# Minibinder interface review: a ChuX/HutX family target

The target is a ChuX/HutX family heme-like substrate-binding protein from Betaproteobacteria.

Target sequence: MREDAVEQLLRRAAAIEAPIMVFAGNGGMIQIHTGPVRNVQVVGDWLNVLDPDFNLHLRTDLIAEAWVTRKPGDNGVVSSLELFDERGESLATFFGERKPGRPERAEWVKLLGELPPQEKADVA

Starting binder sequence: SDDEEFEELAEELKENASIELGISEEELEEMGFEVKRYSDMSEEEIEKVKKYAKEINDKYGPIISNSPGSGNLPLDGEILIVIPEN

Backbone model:
């Protein structure tokens, strides 16, 4: 289930103190946060991070698909969780924190591998 | 230093944007991709950001909600923005 994957991602990242990077944008701008996640709360259809320096709010009823993607990067494979609406437009993408010249962190790769499996991939 | 940390973040963001969009980093730069501290933006750039953020907010509600800060560290809680060239 798509909302289960992103909730599990956020709760697990908080539990192991794994820093993340979140992209949310459109064709004119990208909003970005990077850092740890601490306070995850669900209120109705909203999945929230309510940290003092960071608020994230996801309308889970608008999430049609969530995909773990693995793509080549300059320093090895880069893994992410990407959220899409019913039109196939990207709502948000979650990356693990990386330093320049280094591969993604092993705890991030493990975390993504432990998320609930998606049904069949619709878009590659 | 703060400038070095910002440059490291900017490089990571550029790579992630390149991966997300399937566009080379060079092509992103040609399109006008910039990573800027909110505190370094002009009033005109801030108004552009508010316009594009409103489009996201109207569609999904606010996803990321950090106010432009009172001198917060550039790596935490700061929105880093792509400003396209027209």
């Amino acid at each position: 289930m798509r909302e289960d994957a992103v909730e599990q991602l956020l709760r697990r990242a908080a539990a192991i103190e794994a820093p993340i990077m979140v992209f949310a944008g459109n064709g004119g701008m990208i909003q970005i946060h990077t850092g740890p996640v601490r306070n995850v709360q669900v209120v109705g259809d909203w999945l929230n991070v309510l940290d003092p320096d960071f608020n994230l709010h996801l309308r889970t009823d608008l999430i049609a698909e969530a995909w773990v993607t693995r793509k080549p990067g300059d320093n090895g494979v880069v893994s992410s969780l990407e959220l899409f609406d019913e039109r196939g437009e990207s709502l948000a993408t979650f990356f693990g924190e990386r330093k320049p010249g280094r591969p993604e962190r092993a705890e991030w790769v493990k975390l993504l591998g432990e998320l609930p499996p998606q049904e069949k991939a619709d878009v590659a | 230093s703060d400038d070095e940390e910002f440059e490291e973040l900017a490089e990571e963001l550029k790579e992630n944007a390149s991966i997300e969009l399937g566009i080379s980093e060079e092509e992103l730069e040609e399109m006008g991709f910039e990573v800027k501290r909110y505190s370094d933006m002009s009033e005109e750039e801030i108004e552009k950001v508010k316009k594009y953020a409103k489009e996201i907010n109207d569609k999904y509600g606010p996803i990321i909600s950090n106010s432009p800060g009172s001198g917060n560290l550039p790596l935490d809680g700061e929105i880093l923005i792509v400003i396209p060239e027209n």

All structures and binding effects described here are computed, and none is measured.

## The first helix and the target loop around Pro100

The first design makes the edit Glu12Val in the binder's first helix and is predicted to bind far better than the starting sequence. Glutamate lies against target Met21 and Arg98 and hydrogen-bonds to the Arg98 backbone. Valine gives up that bond but extends the packing to target Lys99 and Pro100, suggesting that a compact nonpolar group suits this patch. Elsewhere, binder Ile79 and Ile81 gain backbone hydrogen bonds to target Ile32 and Ile30. This design becomes the parent, the running best on which further edits are made.

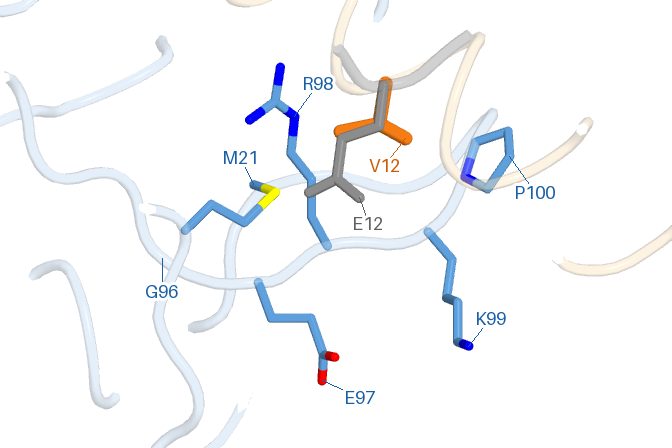
Glu12Val, with the old side chain gray, the new one orange, and target residues including Met21, Arg98 and Pro100 blue. The close-ups each come from a single predicted structure, whose polar contacts are dashed; the text counts only contacts that most of the models share.

Next door, Glu11Asp leaves predicted binding about the same. The shorter side chain no longer rests steadily against target Pro100, so that contact appears to contribute little. The parent keeps Glu11.

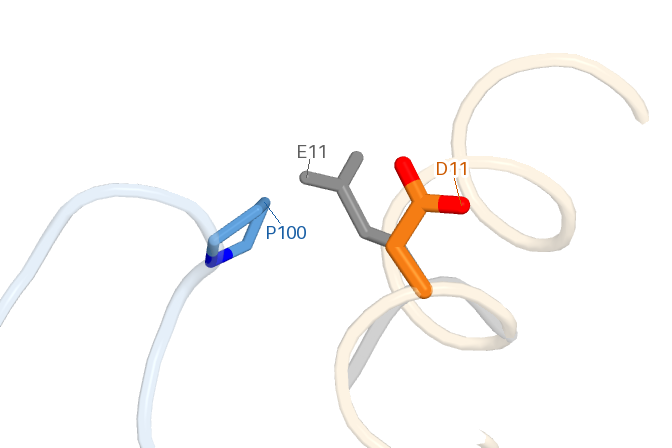
Glu11Asp shown with target Pro100.

## The binder's loop and its first and third helices

Glu11Phe together with the loop edit Ile64His is computed to be highly unfavorable. In the parent, Glu11 touches target Pro100, and Ile64 sits against target Val22, Ala24 and Gln31. Polar histidine may suit that largely nonpolar spot poorly, but the model finds no reliable placement for this binder, and neither edit can be singled out. Both are dropped.

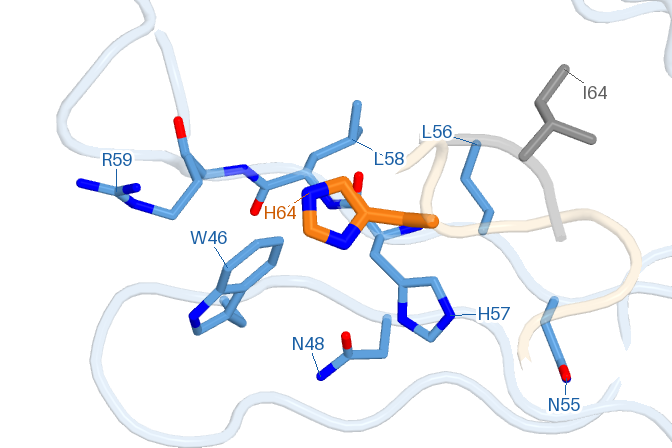
Ile64His laid onto the parent's pose, with target Trp46, Asn55 and His57.

Tyr52Lys, in the third helix, and Ser65Thr, in the loop, are together predicted to destabilize the complex greatly. Tyr52 covers target Asn26, Gly28 and Met29 and has a backbone hydrogen bond with Asn26, whereas lysine touches only target Gly28 and Ile30. Thr65 meets target His57 but lacks serine's backbone pairing with target Asn55. The binder shifts, and its Tyr60 loses a hydrogen bond to target Asp85. New first-helix contacts apparently do not compensate, and the parent stands.

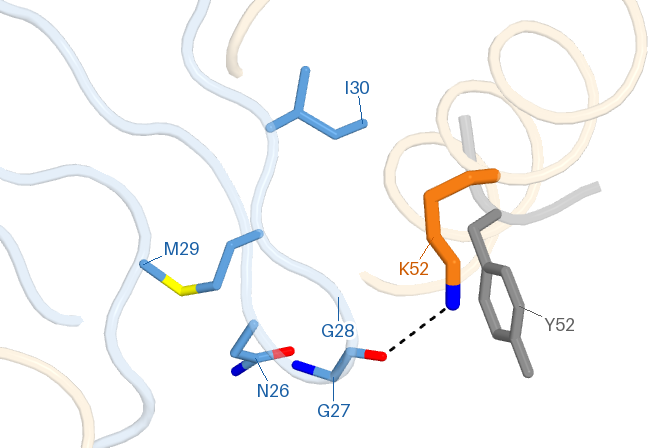
Tyr52Lys beside the target stretch from Asn26 to Ile30.

With Val12Phe and the C-terminal edit Asn86Leu, the design is much less likely to bind, by the model, and is set aside. No dependable structure emerges. Since Asn86 has no steady contact with the target, the likelier cause is that phenylalanine is too large for valine's place between target Met21 and the Arg98 loop.

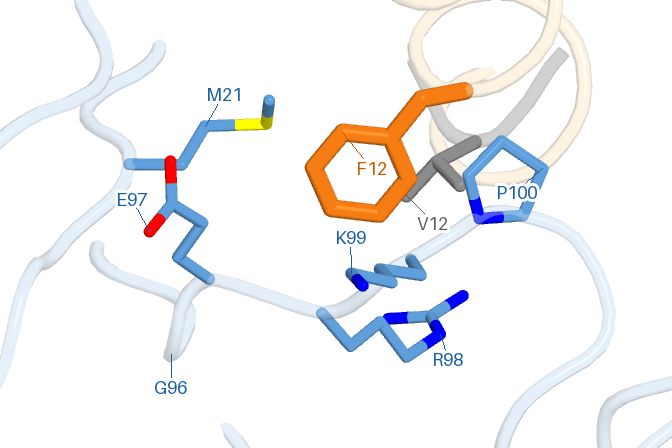
Val12Phe with target Met21 and residues Gly96 to Pro100.

The loop edits Ile63Tyr and Asn66Pro give a design predicted to bind far worse. Ile63 packs against target Ala24 and Leu91 while pairing its backbone with target His57. Tyrosine loses all of this and only grazes the area around target Trp46 and His57. Proline contacts target Gln31, where Asn66 has only glancing contacts nearby, but it may also constrain the loop. Hydrogen bonds from binder Tyr52 and Tyr60 disappear as well. Neither edit is kept.

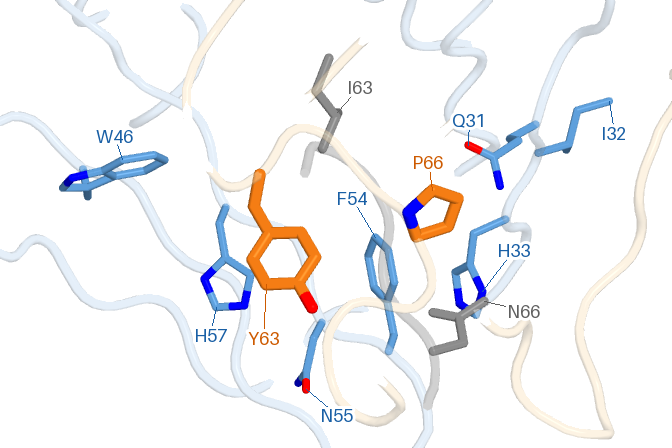
Ile63Tyr and Asn66Pro with target Gln31, Trp46 and His57.

Lys48Arg, in the third helix, is computed to be neutral. Either basic side chain only brushes target Gly28, as expected of a position at the rim. Binder Ile64 picks up a contact with target Ile32 without evident benefit, and the parent is unchanged.

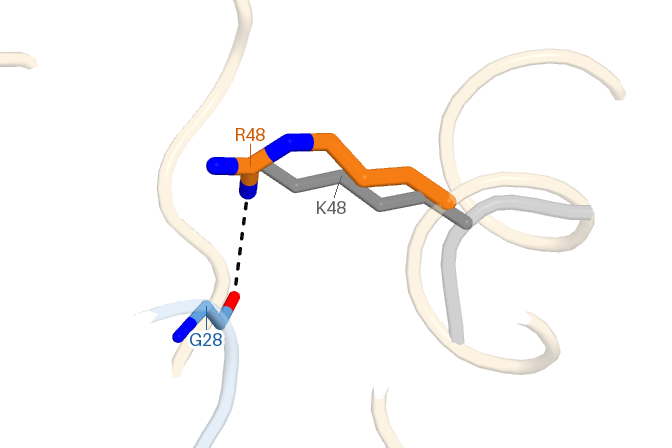
Lys48Arg near target Gly28.

Combining Val12Trp with Glu25Lys, in the second helix, is predicted to destabilize the complex severely. Binder Glu25 lies near target Asp74, so lysine could in principle relieve a repulsion, while tryptophan may overfill valine's site by target Met21. The predicted arrangement is too uncertain to confirm either idea, and the pair is discarded.

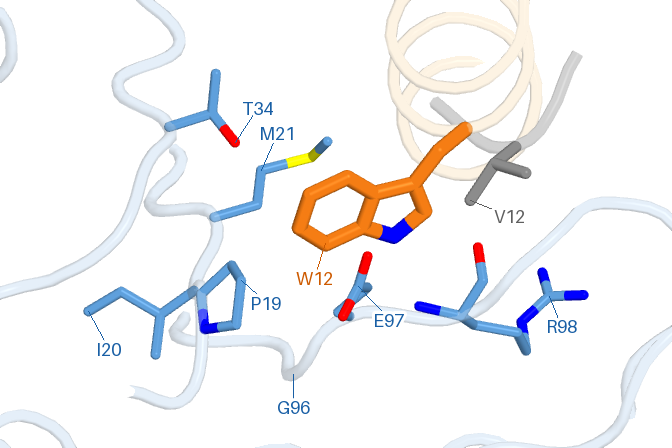
Val12Trp with target Met21, Thr34 and Arg98.

Val12Ile with Ala17Gln, both in the first helix, is computed to be strongly unfavorable, and the binder again cannot be placed with confidence. Isoleucine adds just one carbon to valine, while glutamine is much longer than the alanine that skims target Phe23. Crowding at either site is plausible, so this does not show that isoleucine alone is harmful. The parent retains Val12 and Ala17.

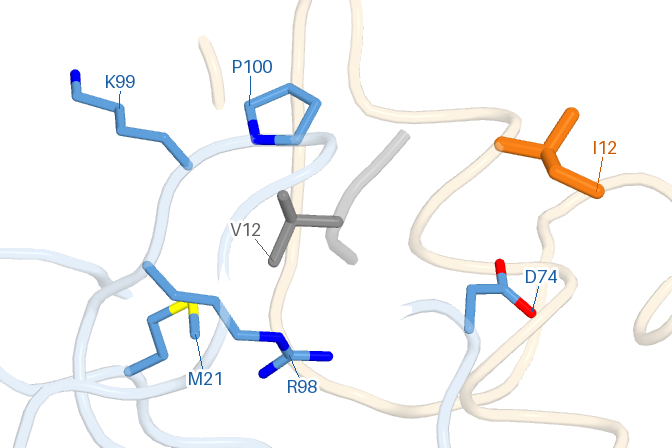
Val12Ile laid onto the parent's pose, with target Met21, Arg98 and Pro100.

Glu11Asn makes no appreciable difference to predicted binding and is not adopted. Like aspartate, asparagine loses the contact with target Pro100, which again looks dispensable. Binder Val12 also slips off target Lys99, while binder Ile64 gains a contact with target Ile32.

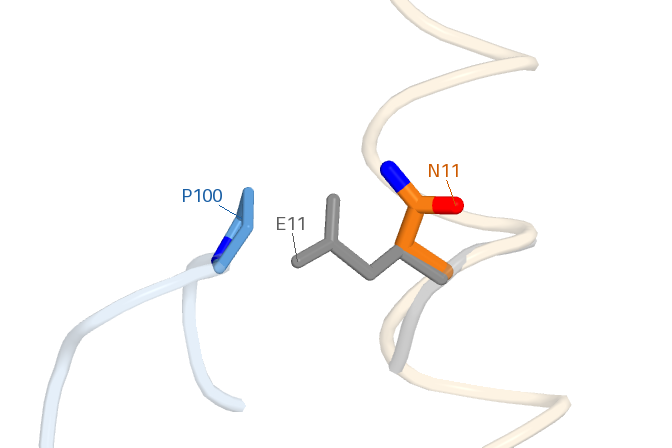
Glu11Asn shown with target Pro100.

The third-helix edits Ala53Thr and Lys59Leu leave the design about as likely to bind, by the model. Position 53 stays at the fringe of target Met29. Leucine forfeits the salt bridge from Lys59 to target Glu89 and scarcely reaches target Leu62 and Arg87. The bridge may be worth little, or a new contact between binder Val49 and target Met29 may offset its loss. The parent stays.

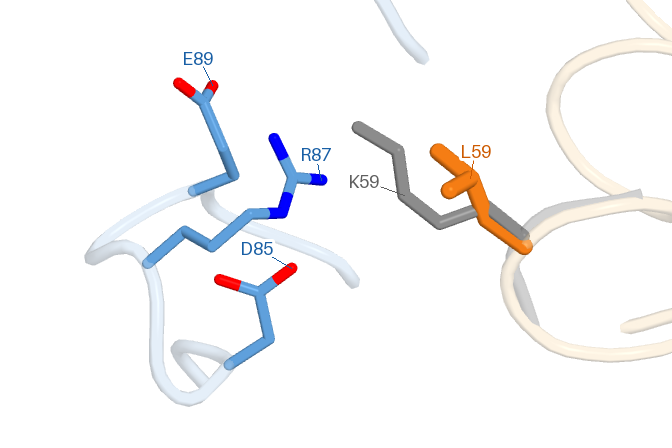
Lys59Leu with target Asp85, Arg87 and Glu89.

Back in the loop, Ser65His is computed to be neither favorable nor unfavorable. Histidine preserves the backbone hydrogen bond with target Asn55 and adds packing against that residue, so the main chain seems to matter more here than the extra surface. Serine is retained.

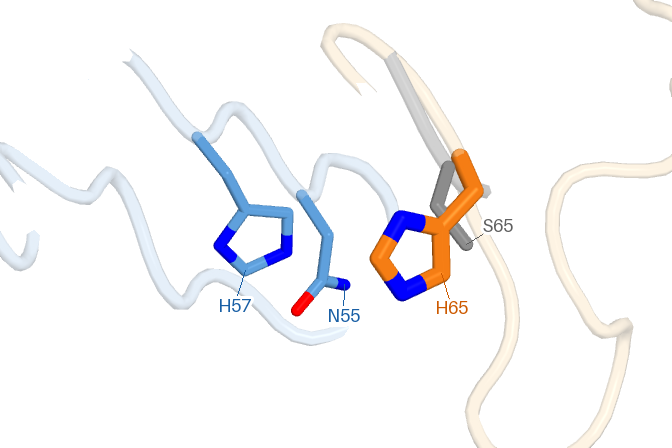
Ser65His beside target Asn55 and His57.

## The target's strands and the turn around Gly28

A design carrying Glu20Tyr, in the first helix, and Asn86Gln is predicted to bind better. Glu20 hydrogen-bonds to target Thr93 but sits near the like charge of target Glu82. Tyrosine removes that charge, lays its ring against target Phe23, Ile30 and Thr93, and hydrogen-bonds to the backbone of target Gly25. Binder Ile19 loses a backbone hydrogen bond to target Lys71. Position 86 has no steady contact before or after, so tyrosine is the likelier source of the gain, though it is not tested alone. Both edits pass into the new parent.

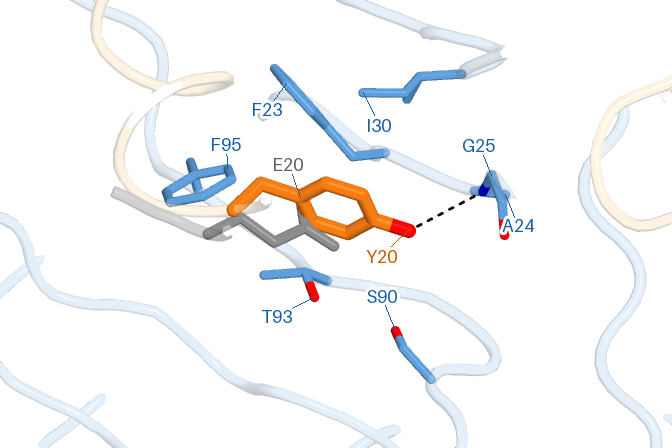
Glu20Tyr with target Phe23, Gly25, Ile30 and Thr93.

Ile63Tyr, now paired with Ile83Lys, is predicted to destabilize the complex. Tyrosine keeps the backbone bond to target His57 this time, but again gives up target Ala24 and Leu91. Lysine likewise keeps its backbone bond to target Gly28 while losing isoleucine's packing along target Gly27 to Met29. The polar links from binder Lys59 and Tyr60 also break. Backbone pairing seems insufficient without the nonpolar packing around it, and both isoleucines stay.

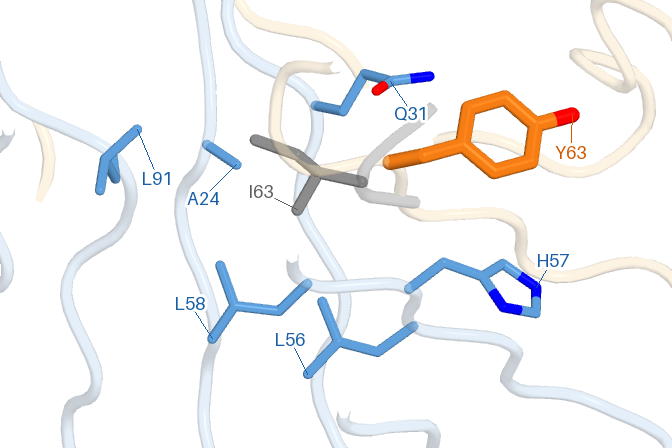
Ile63Tyr with target Ala24, His57 and Leu91.

Ala17Gly plus Tyr52Arg makes binding far less likely, by the model, and yields no trustworthy pose. Glycine could loosen the first helix near target Phe23, and arginine removes the aromatic ring that covers target Asn26, Gly28 and Met29. Either could be responsible, and neither is carried forward.

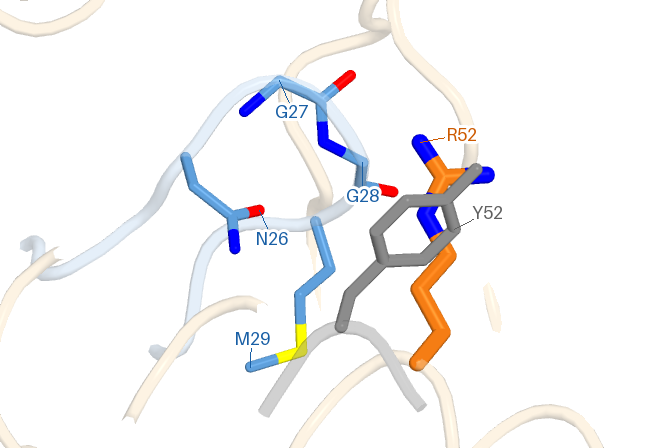
Tyr52Arg laid onto the parent's pose, beside target Asn26 to Met29.

Glu8His with Ile83Leu leaves the predicted stability of the complex essentially level. Histidine touches target Pro100 just as glutamate does. Leucine loses target Met29 but keeps the packing against target Gly27 and Gly28 and the backbone bond to Gly28, suggesting that a similar nonpolar side chain can serve here. The parent is not replaced.

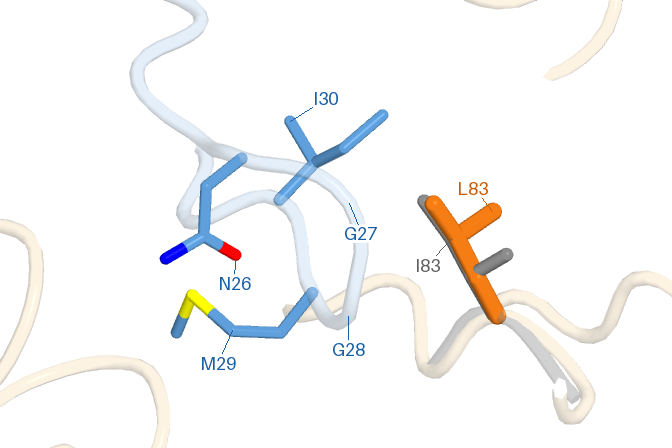
Ile83Leu beside target Gly27, Gly28 and Met29.

Leu80Tyr, in the binder's strand, is predicted to stabilize the complex. Leucine rests against target Gln31, and tyrosine keeps that packing while adding a hydrogen bond to the same residue. A ring with a polar tip probably complements glutamine better than a purely aliphatic side chain does. The edit is kept.

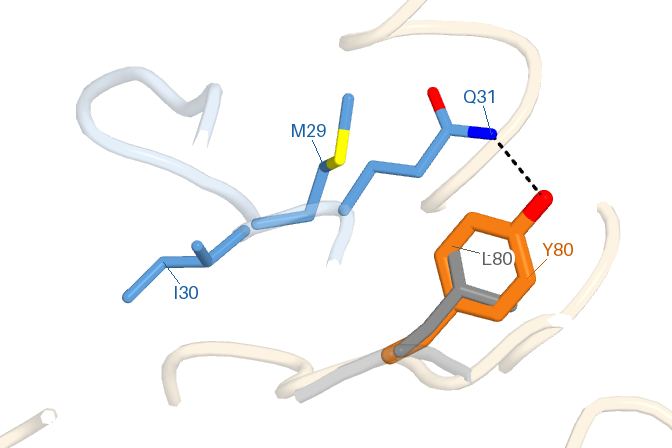
Leu80Tyr with target Met29, Ile30 and Gln31.

The loop edits Ile63Ala and Ser70Phe are computed to be very unfavorable. Alanine holds the backbone bond with target His57 but no longer reaches target Ala24 and Leu91, while position 70 makes no steady contact with either side chain. Some contacts form elsewhere, but binder Ile64 loses its backbone hydrogen bond to target Gln31. Lost packing at position 63 would fit both tyrosine designs too, although phenylalanine could also disturb the loop. Both edits are rejected.

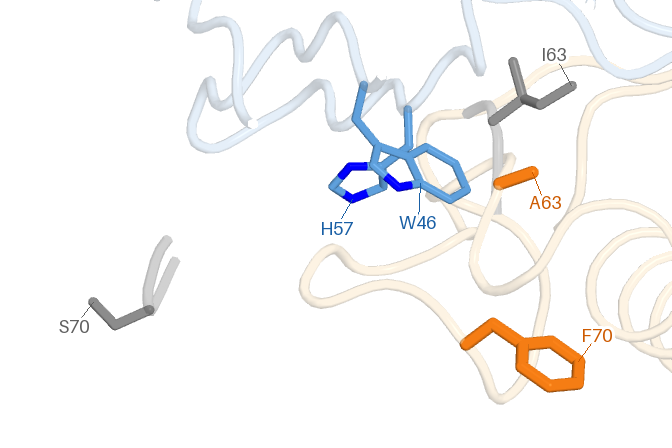
Ile63Ala and Ser70Phe, with the parent laid onto the new pose, near target Trp46 and His57.

## The whole interface

The best design carries Glu12Val, Glu20Tyr, Leu80Tyr and Asn86Gln. It is predicted to bind far better than the starting sequence, and its interface is modelled with confidence.

Final binder sequence: SDDEEFEELAEVLKENASIYLGISEEELEEMGFEVKRYSDMSEEEIEKVKKYAKEINDKYGPIISNSPGSGNLPLDGEIYIVIPEQ

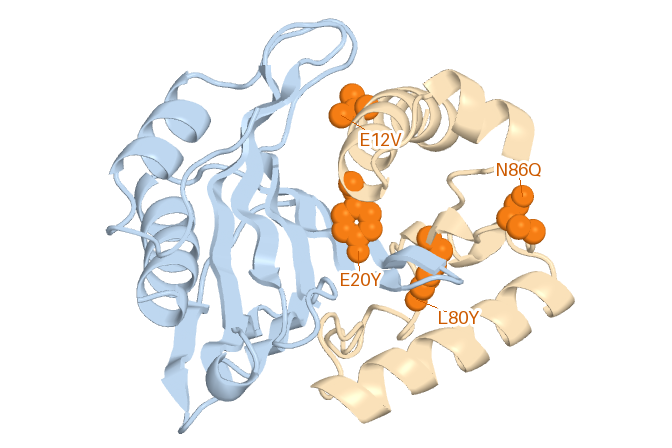
The final complex, with the target pale blue, the binder pale orange, and side chains that differ from the start as orange spheres.

On the binder's first helix, the predictions favor a compact nonpolar residue at position 12, with valine fitting against target Met21 and the Arg98 loop. At position 20 they favor tyrosine over an acid, covering target Phe23 and Ile30 and bonding to target Gly25. Along the binder's strand, they favor backbone pairing from Ile79 and Ile81 to target Ile32 and Ile30, with tyrosine at position 80 facing target Gln31. Just beyond, isoleucine or leucine at position 83 suits the target's glycine turn.

The predictions also favor keeping binder Tyr52 over that turn, Ile63 against target Ala24 and Leu91, and Ile64 against target Val22 and Ala24, along with the loop's backbone bonds to target Asn55 and His57. Binder positions 8, 48, 53 and 59 tolerate the edits tried, as do position 11 with aspartate or asparagine and position 65 with histidine, but none offers a predicted gain.

The evidence on what to avoid comes entirely from paired edits, so it is less certain for any one position. Within that limit, the predictions disfavor enlarging binder Val12, replacing Ala17, putting a basic residue at position 52, and trading the branched nonpolar side chains at positions 63, 64 and 83 for small, aromatic or charged ones.